Q: The target is 5-hydroxyisourate hydrolase, with this sequence: MSTLSTHILDISTGRPAQGVKIALEREGALVARGVTDDNGRIGELGAGTLAPGRYRLCAEIGEWFAASGRETLYLSAQIDFVIREAAGEHYHLPFLISPGGWSTYRGS

The starting minibinder has this sequence: SRARRRRLARQLQGLGRKVFERIFPGDPRRVRNLTKQVKKFEPQEQADFLEHFIAKNGLPDLQREHDAILAAN

The predicted pose of the binder on its target:
């Protein structure tokens, strides 16, 4: 079974981004939702068994910035990735966000 | 070993402060906040996180330091 973790860090302040809505889709269908905690992490996205396939991890960063009065052009940040047929794989895909842009990398 | 992990963590934390000071000059609060976040990561995630910033910002001298820290541990 494969698992997924993420965290969201606001690099414009250096603080974790608490309260960001996240959705995980497989082949276009919703498979999990969550909201980031005080550490910018989600506890339940990696709790289930994730089948191999094409996934999209979406973070609703636009409304999150708007809630603190910060303007951005971006409605959401999306990571398209694949889970391959292999037992016991873990995927850590963080979002590093700011009003002017965002990035990701595969962590551990 | 526990001592090796502590040494690696200290070295990566020191590198992290240099990286953030280079990228965000004159913003000591942001540098402090980011340094605190690095401290919360396990050493492998510290290394991955810092390499991302180093590569994204084109900092070859700090990339060499990053590689040297990992090679020594």
């Amino acid at each position: 079974m494969s698992t997924l973790s993420t965290h969201i860090l606001d690099i414009s302040t250096g603080r974790p981004a608490q309260g960001v809505k996240i959705a995980l889709e497989r082949e276009g269908a919703l498979v999990a939702r969550g909201v980031t905690d005080d550490n910018g992490r989600i506890g339940e996205l990696g709790a289930g068994t994730l089948a191999p396939g094409r996934y999209r991890l979406c973070a609703e960063i636009g409304e999150w910035f708007a809630a603190s009065g910060r303007e951005t052009l971006y409605l959401s940040a999306q990571i398209d990735f694949v889970i391959r047929e292999a037992a016991g794989e873990h995927y850590h895909l963080p979002f590093l966000i700011s009003p002017g842009g965002w990035s990701t990398y595969r962590g551990s | 070993s526990r001592a090796r992990r502590r040494r690696l963590a200290r070295q990566l934390q020191g590198l992290g402060r240099k990286v953030f000071e280079r990228i965000f000059p004159g913003d000591p609060r942001r540098v402090r906040n980011l340094t605190k976040q690095v401290k919360k990561f396990e050493p492998q995630e510290q290394a991955d996180f810092l390499e991302h910033f180093i590569a994204k910002n084109g900092l070859p001298d700090l990339q060499r330091e990053h590689d040297a820290i990992l090679a020594a541990n």

A: All the structures and binding outcomes here are computed predictions, not laboratory measurements.

Q: The first candidate changes E to S at binder position 45, where the glutamate hydrogen-bonds to target Y105. What is the expected effect?

A: It is expected to diminish binding greatly, and no reliable bound structure emerges. Serine probably lacks the reach and charge that suit this site. The start remains the running best.

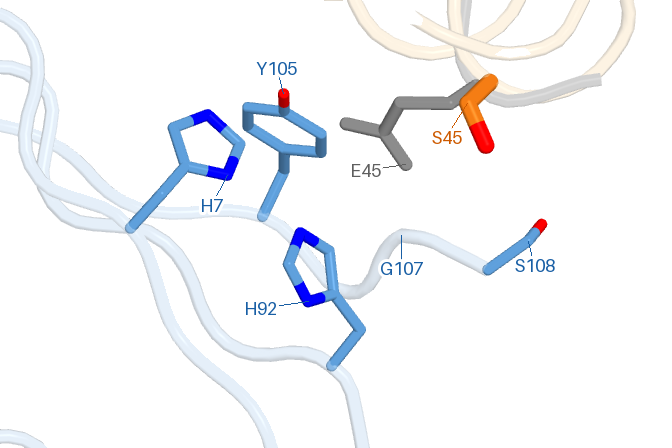
E to S at position 45, overlaid on the starting pose, with the old side chain gray, the new one orange and target residues, including Y105, blue. Throughout, dashed lines are the polar contacts of just the one model drawn; the description keeps to bonds found in a majority of the models.

Q: Binder N33 hydrogen-bonds to the backbone of target T13 and rests against G14 and R15. Is N to G at position 33 favorable or unfavorable?

A: Unfavorable, by prediction. Glycine only grazes target G14. Binder L34 gains contact with target I11, but binder R30 loses its bond to that residue's backbone. Removing the asparagine side chain seems to loosen the hold on this target loop.

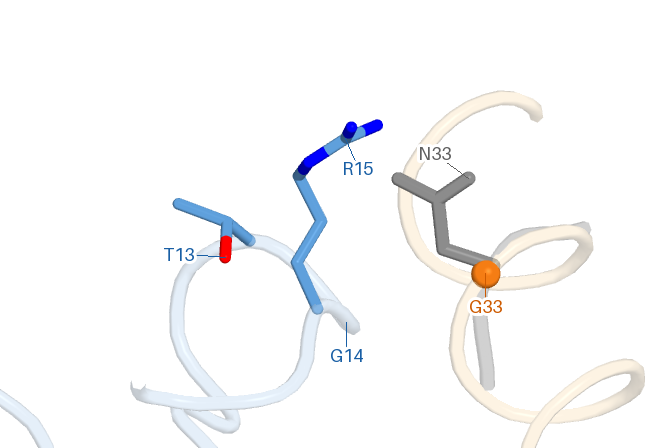
N to G at position 33, beside target T13, G14 and R15.

Q: Should I prioritize R to K at position 30 with E to D at position 45? Binder R30 bonds to the backbone of target I11 and S12 and touches S12 and T13, while binder E45 bonds to target Y105.

A: No, predicted binding falls sharply, leaving no dependable pose. Both mutations preserve charge, so length and hydrogen-bond geometry probably matter, though their effects cannot be separated.

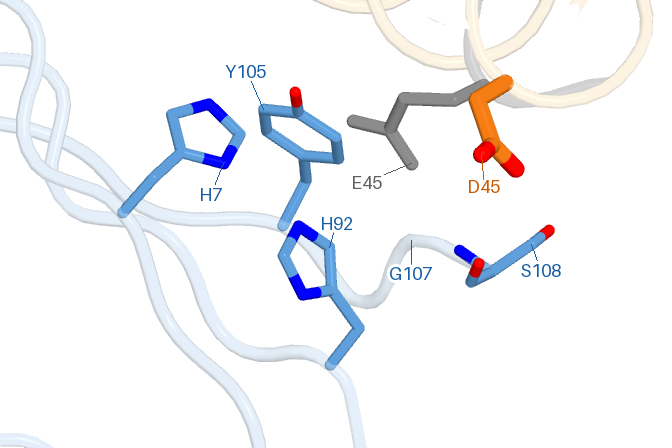
E to D at position 45, overlaid on the starting pose near target H7, H92 and Y105.

Q: Binder F49 contacts target L9, L96 and Y105, and binder F53 contacts target I11 and L96. Is it true that F to P at position 49 with F to I at position 53 binds more poorly than the running best?

A: Yes, far more poorly in the prediction, with no trustworthy placement. Proline likely distorts the third helix while removing nonpolar contact. The isoleucine's own effect is unknown.

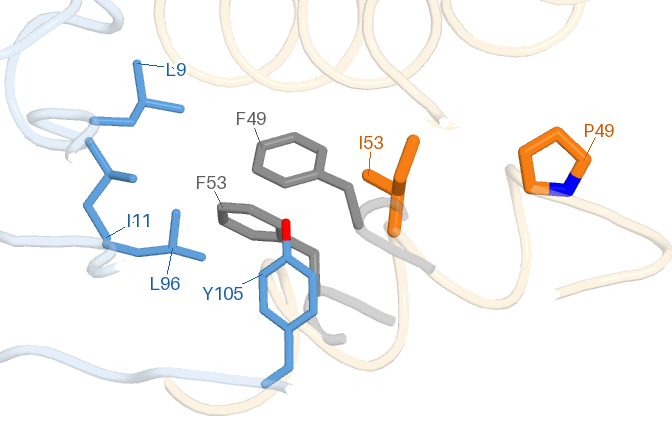
F to P at position 49 and F to I at position 53, overlaid on the starting pose by target L9, I11, L96 and Y105.

Q: Does N to T at position 33 with L to T at position 34 disrupt association? Both original residues touch target G14, and the asparagine also engages target T13 and R15.

A: Yes, modelled association is severely disrupted, and the bound arrangement is uncertain. Threonine branches close to the backbone, so two together may strain the second helix as well as replacing useful contacts.

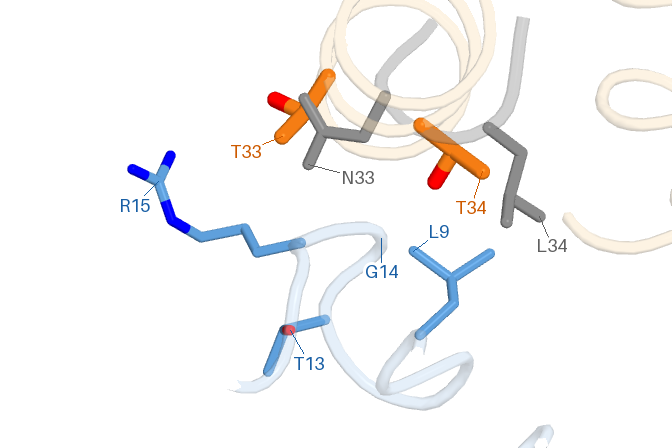
N to T at position 33 and L to T at position 34, near target L9, T13, G14 and R15.

Q: Binder D48 lies against target Y105 and hydrogen-bonds to target S108. What should I expect from D to T at position 48?

A: Much weaker predicted binding. There is no reliable complex to inspect, but threonine presumably cannot reproduce the carboxylate's hydrogen bonding at the end of the target chain.

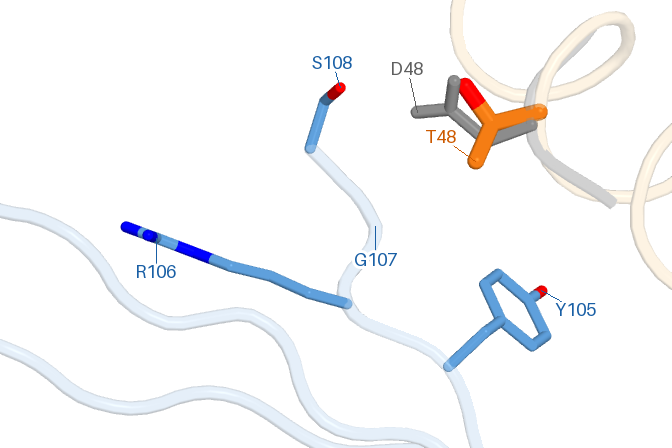
D to T at position 48, overlaid on the starting pose beside target Y105 through S108.

Q: Is E to D at position 45 with F to Y at position 49 favorable? Both original residues meet target Y105, and the phenylalanine also covers target L9 and L96.

A: Strongly unfavorable as computed, with no convincing pose. A shorter acid may fall short of its partner, or the added hydroxyl may suit the nonpolar patch poorly. Neither mutation is isolated.

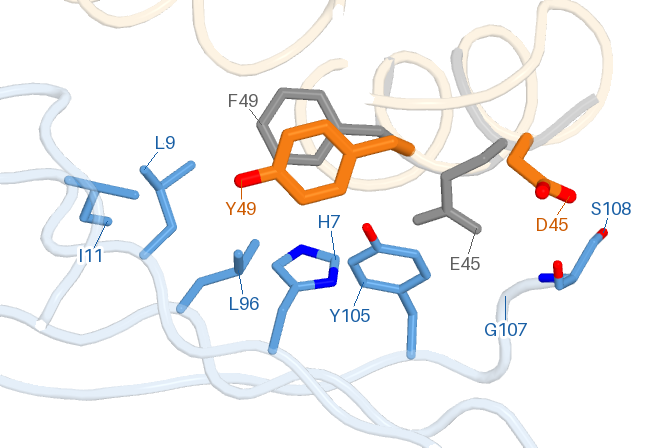
E to D at position 45 and F to Y at position 49, overlaid on the starting pose near target L9, L96 and Y105.

Q: Should I prioritize F to Y at position 53, where the ring sits against target I11 and L96?

A: No, predicted binding falls. Tyrosine keeps both contacts, but binder R30 loses its bond to the backbone of target I11. A larger, more polar ring may fit this greasy spot less well and nudge the neighboring contacts.

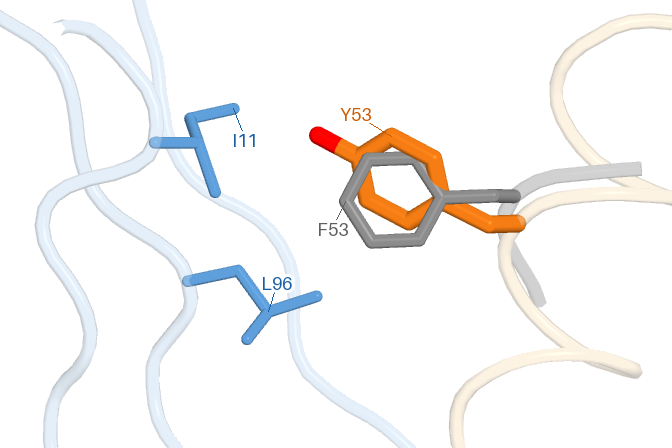
F to Y at position 53, with target I11 and L96.

Q: Binder F24, in a loop, just brushes target I11, and binder E45 bonds to target Y105. My colleague thinks F to V at position 24 with E to Q at position 45 weakens binding. Does it?

A: Yes, the predicted loss is large. Valine makes no lasting contact, glutamine touches target S108 and bonds to its backbone, and binder R30 loses its bond to target I11. The missing charge may matter, but so may the missing ring.

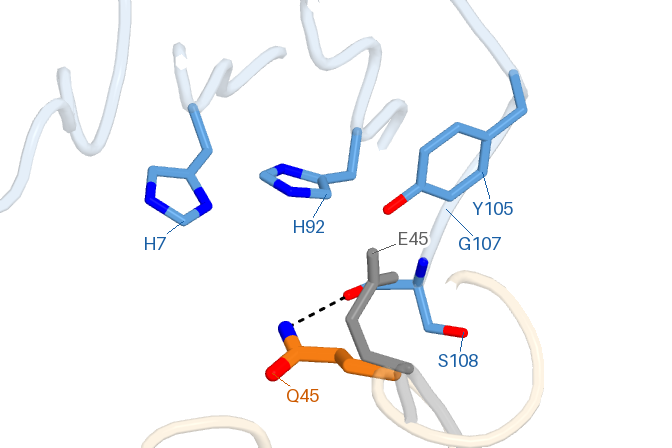
E to Q at position 45, near target Y105, G107 and S108.

Q: Does F to L at position 53, replacing the ring that contacts target I11 and L96, disrupt association?

A: No, association is predicted to improve, and this becomes the running best. Leucine only skims target L96, but binder F24 and L34 now settle against target I11. A smaller nonpolar side chain may give these neighbors room to close in.

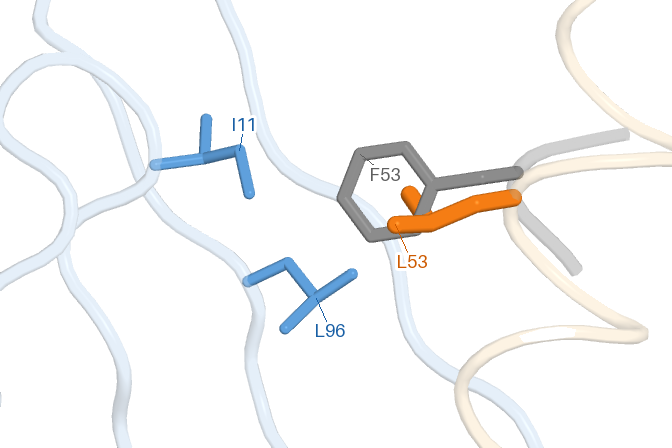
F to L at position 53, with target I11 and L96.

Q: Binder T35, in the second helix, has no stable contact with the target. What is the expected effect of T to V at position 35?

A: Essentially none is expected. Valine does not engage the target either, which probably explains it, and the running best stays unchanged.

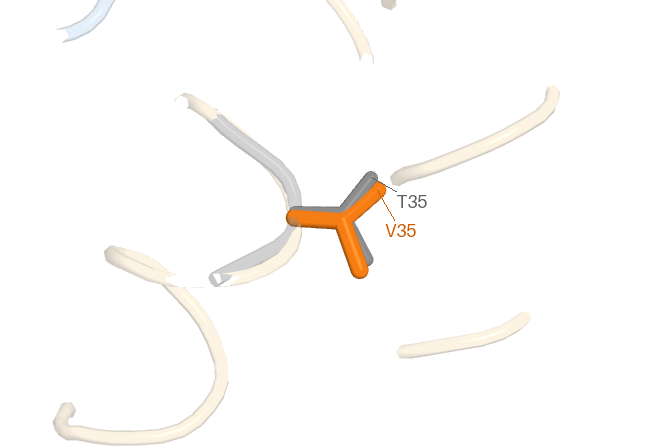
T to V at position 35, with no target residue close enough to show.

Q: Is T to V at position 35 with F to M at position 41 favorable or unfavorable? Binder F41 sits in a loop against target H7.

A: Favorable in the prediction, and both mutations join L53 in the running best. Methionine lightly touches target H7 and R41, and binder R29 no longer sits near the like-charged target R15. Since the valine alone looks neutral, methionine is the likelier cause, perhaps because its flexibility allows a fit with less repulsion.

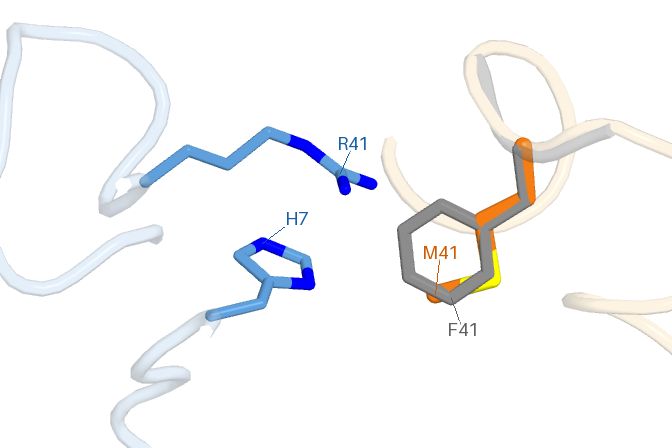
F to M at position 41, beside target H7 and R41.

Q: Should I prioritize F to A at position 24 with R to D at position 30? Binder F24 now rests on target I11, and binder R30 bonds to the backbone of target I11 and S12.

A: No, computed binding drops steeply. Alanine loses the contact, aspartate touches only target T13, and binder D48 comes away from target Y105. Aspartate's side chain cannot donate arginine's hydrogen bonds, which plausibly compounds the loss of the ring.

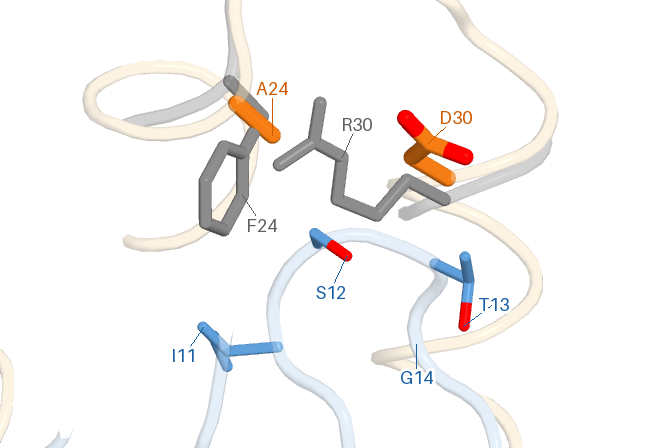
F to A at position 24 and R to D at position 30, along target I11 through G14.

Q: Binder N33 bonds to the backbone of target T13 and touches G14, while binder K56 leans on target S103. Does N to Y at position 33 with K to L at position 56 bind more poorly than the running best?

A: Yes, according to the prediction. Tyrosine contacts target G14 and R15 and hydrogen-bonds to R15, but the T13 bond is gone, and leucine hardly reaches target S103. The new contacts apparently do not repay these losses.

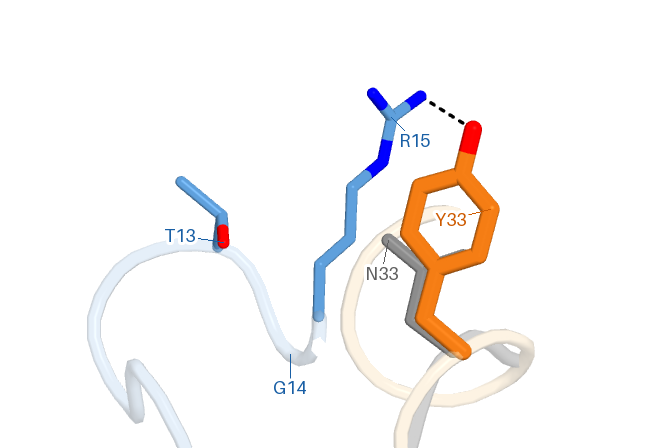
N to Y at position 33, beside target T13, G14 and R15.

Q: Does R to Y at position 30 disrupt association? The arginine holds the target loop from I11 to T13.

A: Yes, modelled association suffers badly. Tyrosine lies along target I11 through G14 and bonds to the I11 backbone, but not to S12. Binder F24 and L34 also lose target I11, so the rigid ring may displace its neighbors while replacing only part of arginine's bonding.

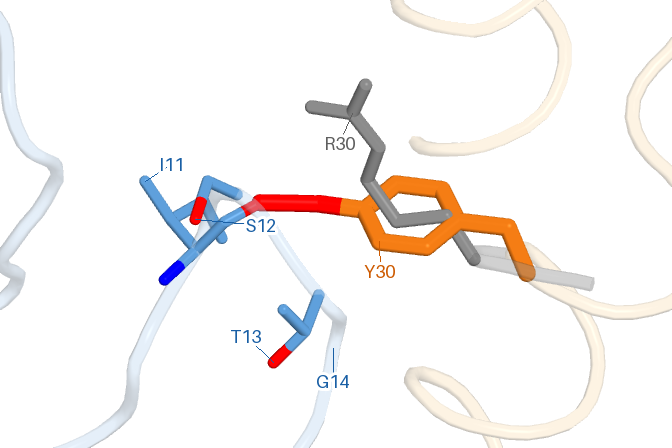
R to Y at position 30, along target I11 through G14.

Q: What should I expect from F to L at position 49 with K to Q at position 56? The phenylalanine covers target L9, L96 and Y105, and the lysine touches target S103.

A: About the same predicted binding, so the running best stands. Leucine keeps target L96 and Y105 but loses L9, glutamine hydrogen-bonds to target S103, and binder L53 sits more firmly on target L96. Gains and losses may cancel.

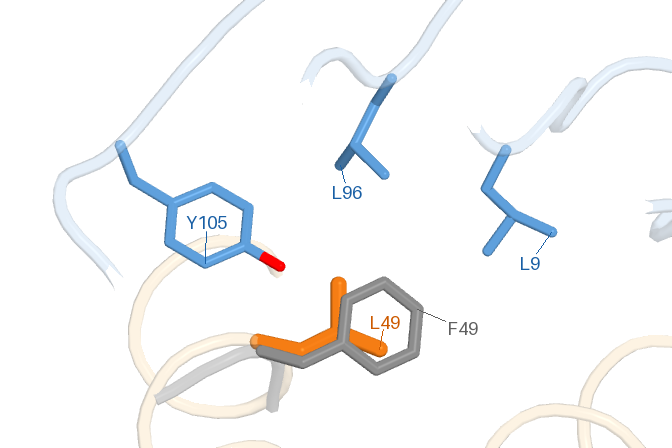
F to L at position 49, with target L9, L96 and Y105.

Q: Binder R17 and I54, in the first and third helices, make no persistent target contact. Is R to D at position 17 with I to M at position 54 favorable or unfavorable?

A: Neither, as the prediction looks neutral, and they are not carried forward. Both new residues stay off the target, which may be why. Binder Q37 gains a hydrogen bond to target H7 and binder H52 meets target L96, without evident benefit.

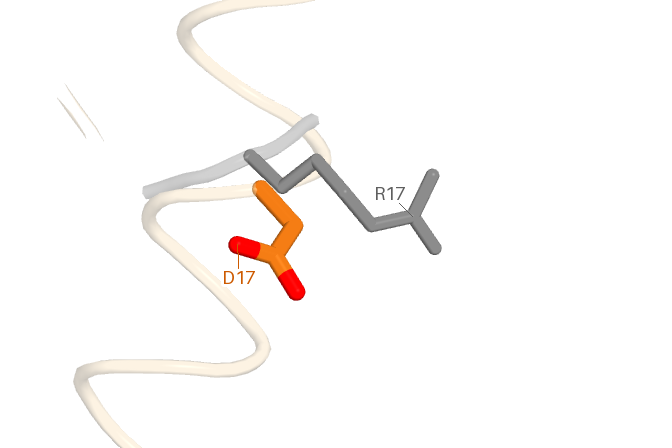
R to D at position 17, with no target residue close enough to show.

Q: Which design is best overall?

A: The one with T to V at position 35, F to M at position 41 and F to L at position 53. It is predicted to bind far better than the start, with a confidently modelled interface. Its sequence is: SRARRRRLARQLQGLGRKVFERIFPGDPRRVRNLVKQVKKMEPQEQADFLEHLIAKNGLPDLQREHDAILAAN

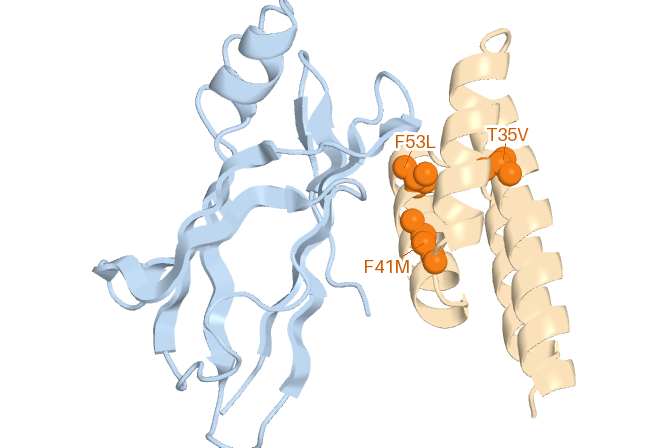
The whole final complex, with the target pale blue, the binder pale orange and side chains that differ from the start as orange spheres.

Q: What does this target want from a binder?

A: The predictions favor hydrogen-bond donors for the backbone of target I11 to T13, supplied by binder R30 and N33. They also favor nonpolar cover for target L9, I11 and L96 from binder F24, L34 and F49, with binder Q37 against target L9 and P16. Leucine at 49 looks tolerable alongside glutamine at 56.

On the third helix, the favored design has E45 in a salt bridge with target R41, D48 bonding to target S108, and H52 bonding to target S103, with the latter two also resting on target Y105. Leucine at 53 and probably methionine at 41 are preferred to phenylalanine, despite making less direct contact.

The predictions argue against tyrosine at 30 or 53, glycine at 33, small neutral replacements for the acids at 45 and 48, and probably a shorter acid at 45 or proline at 49.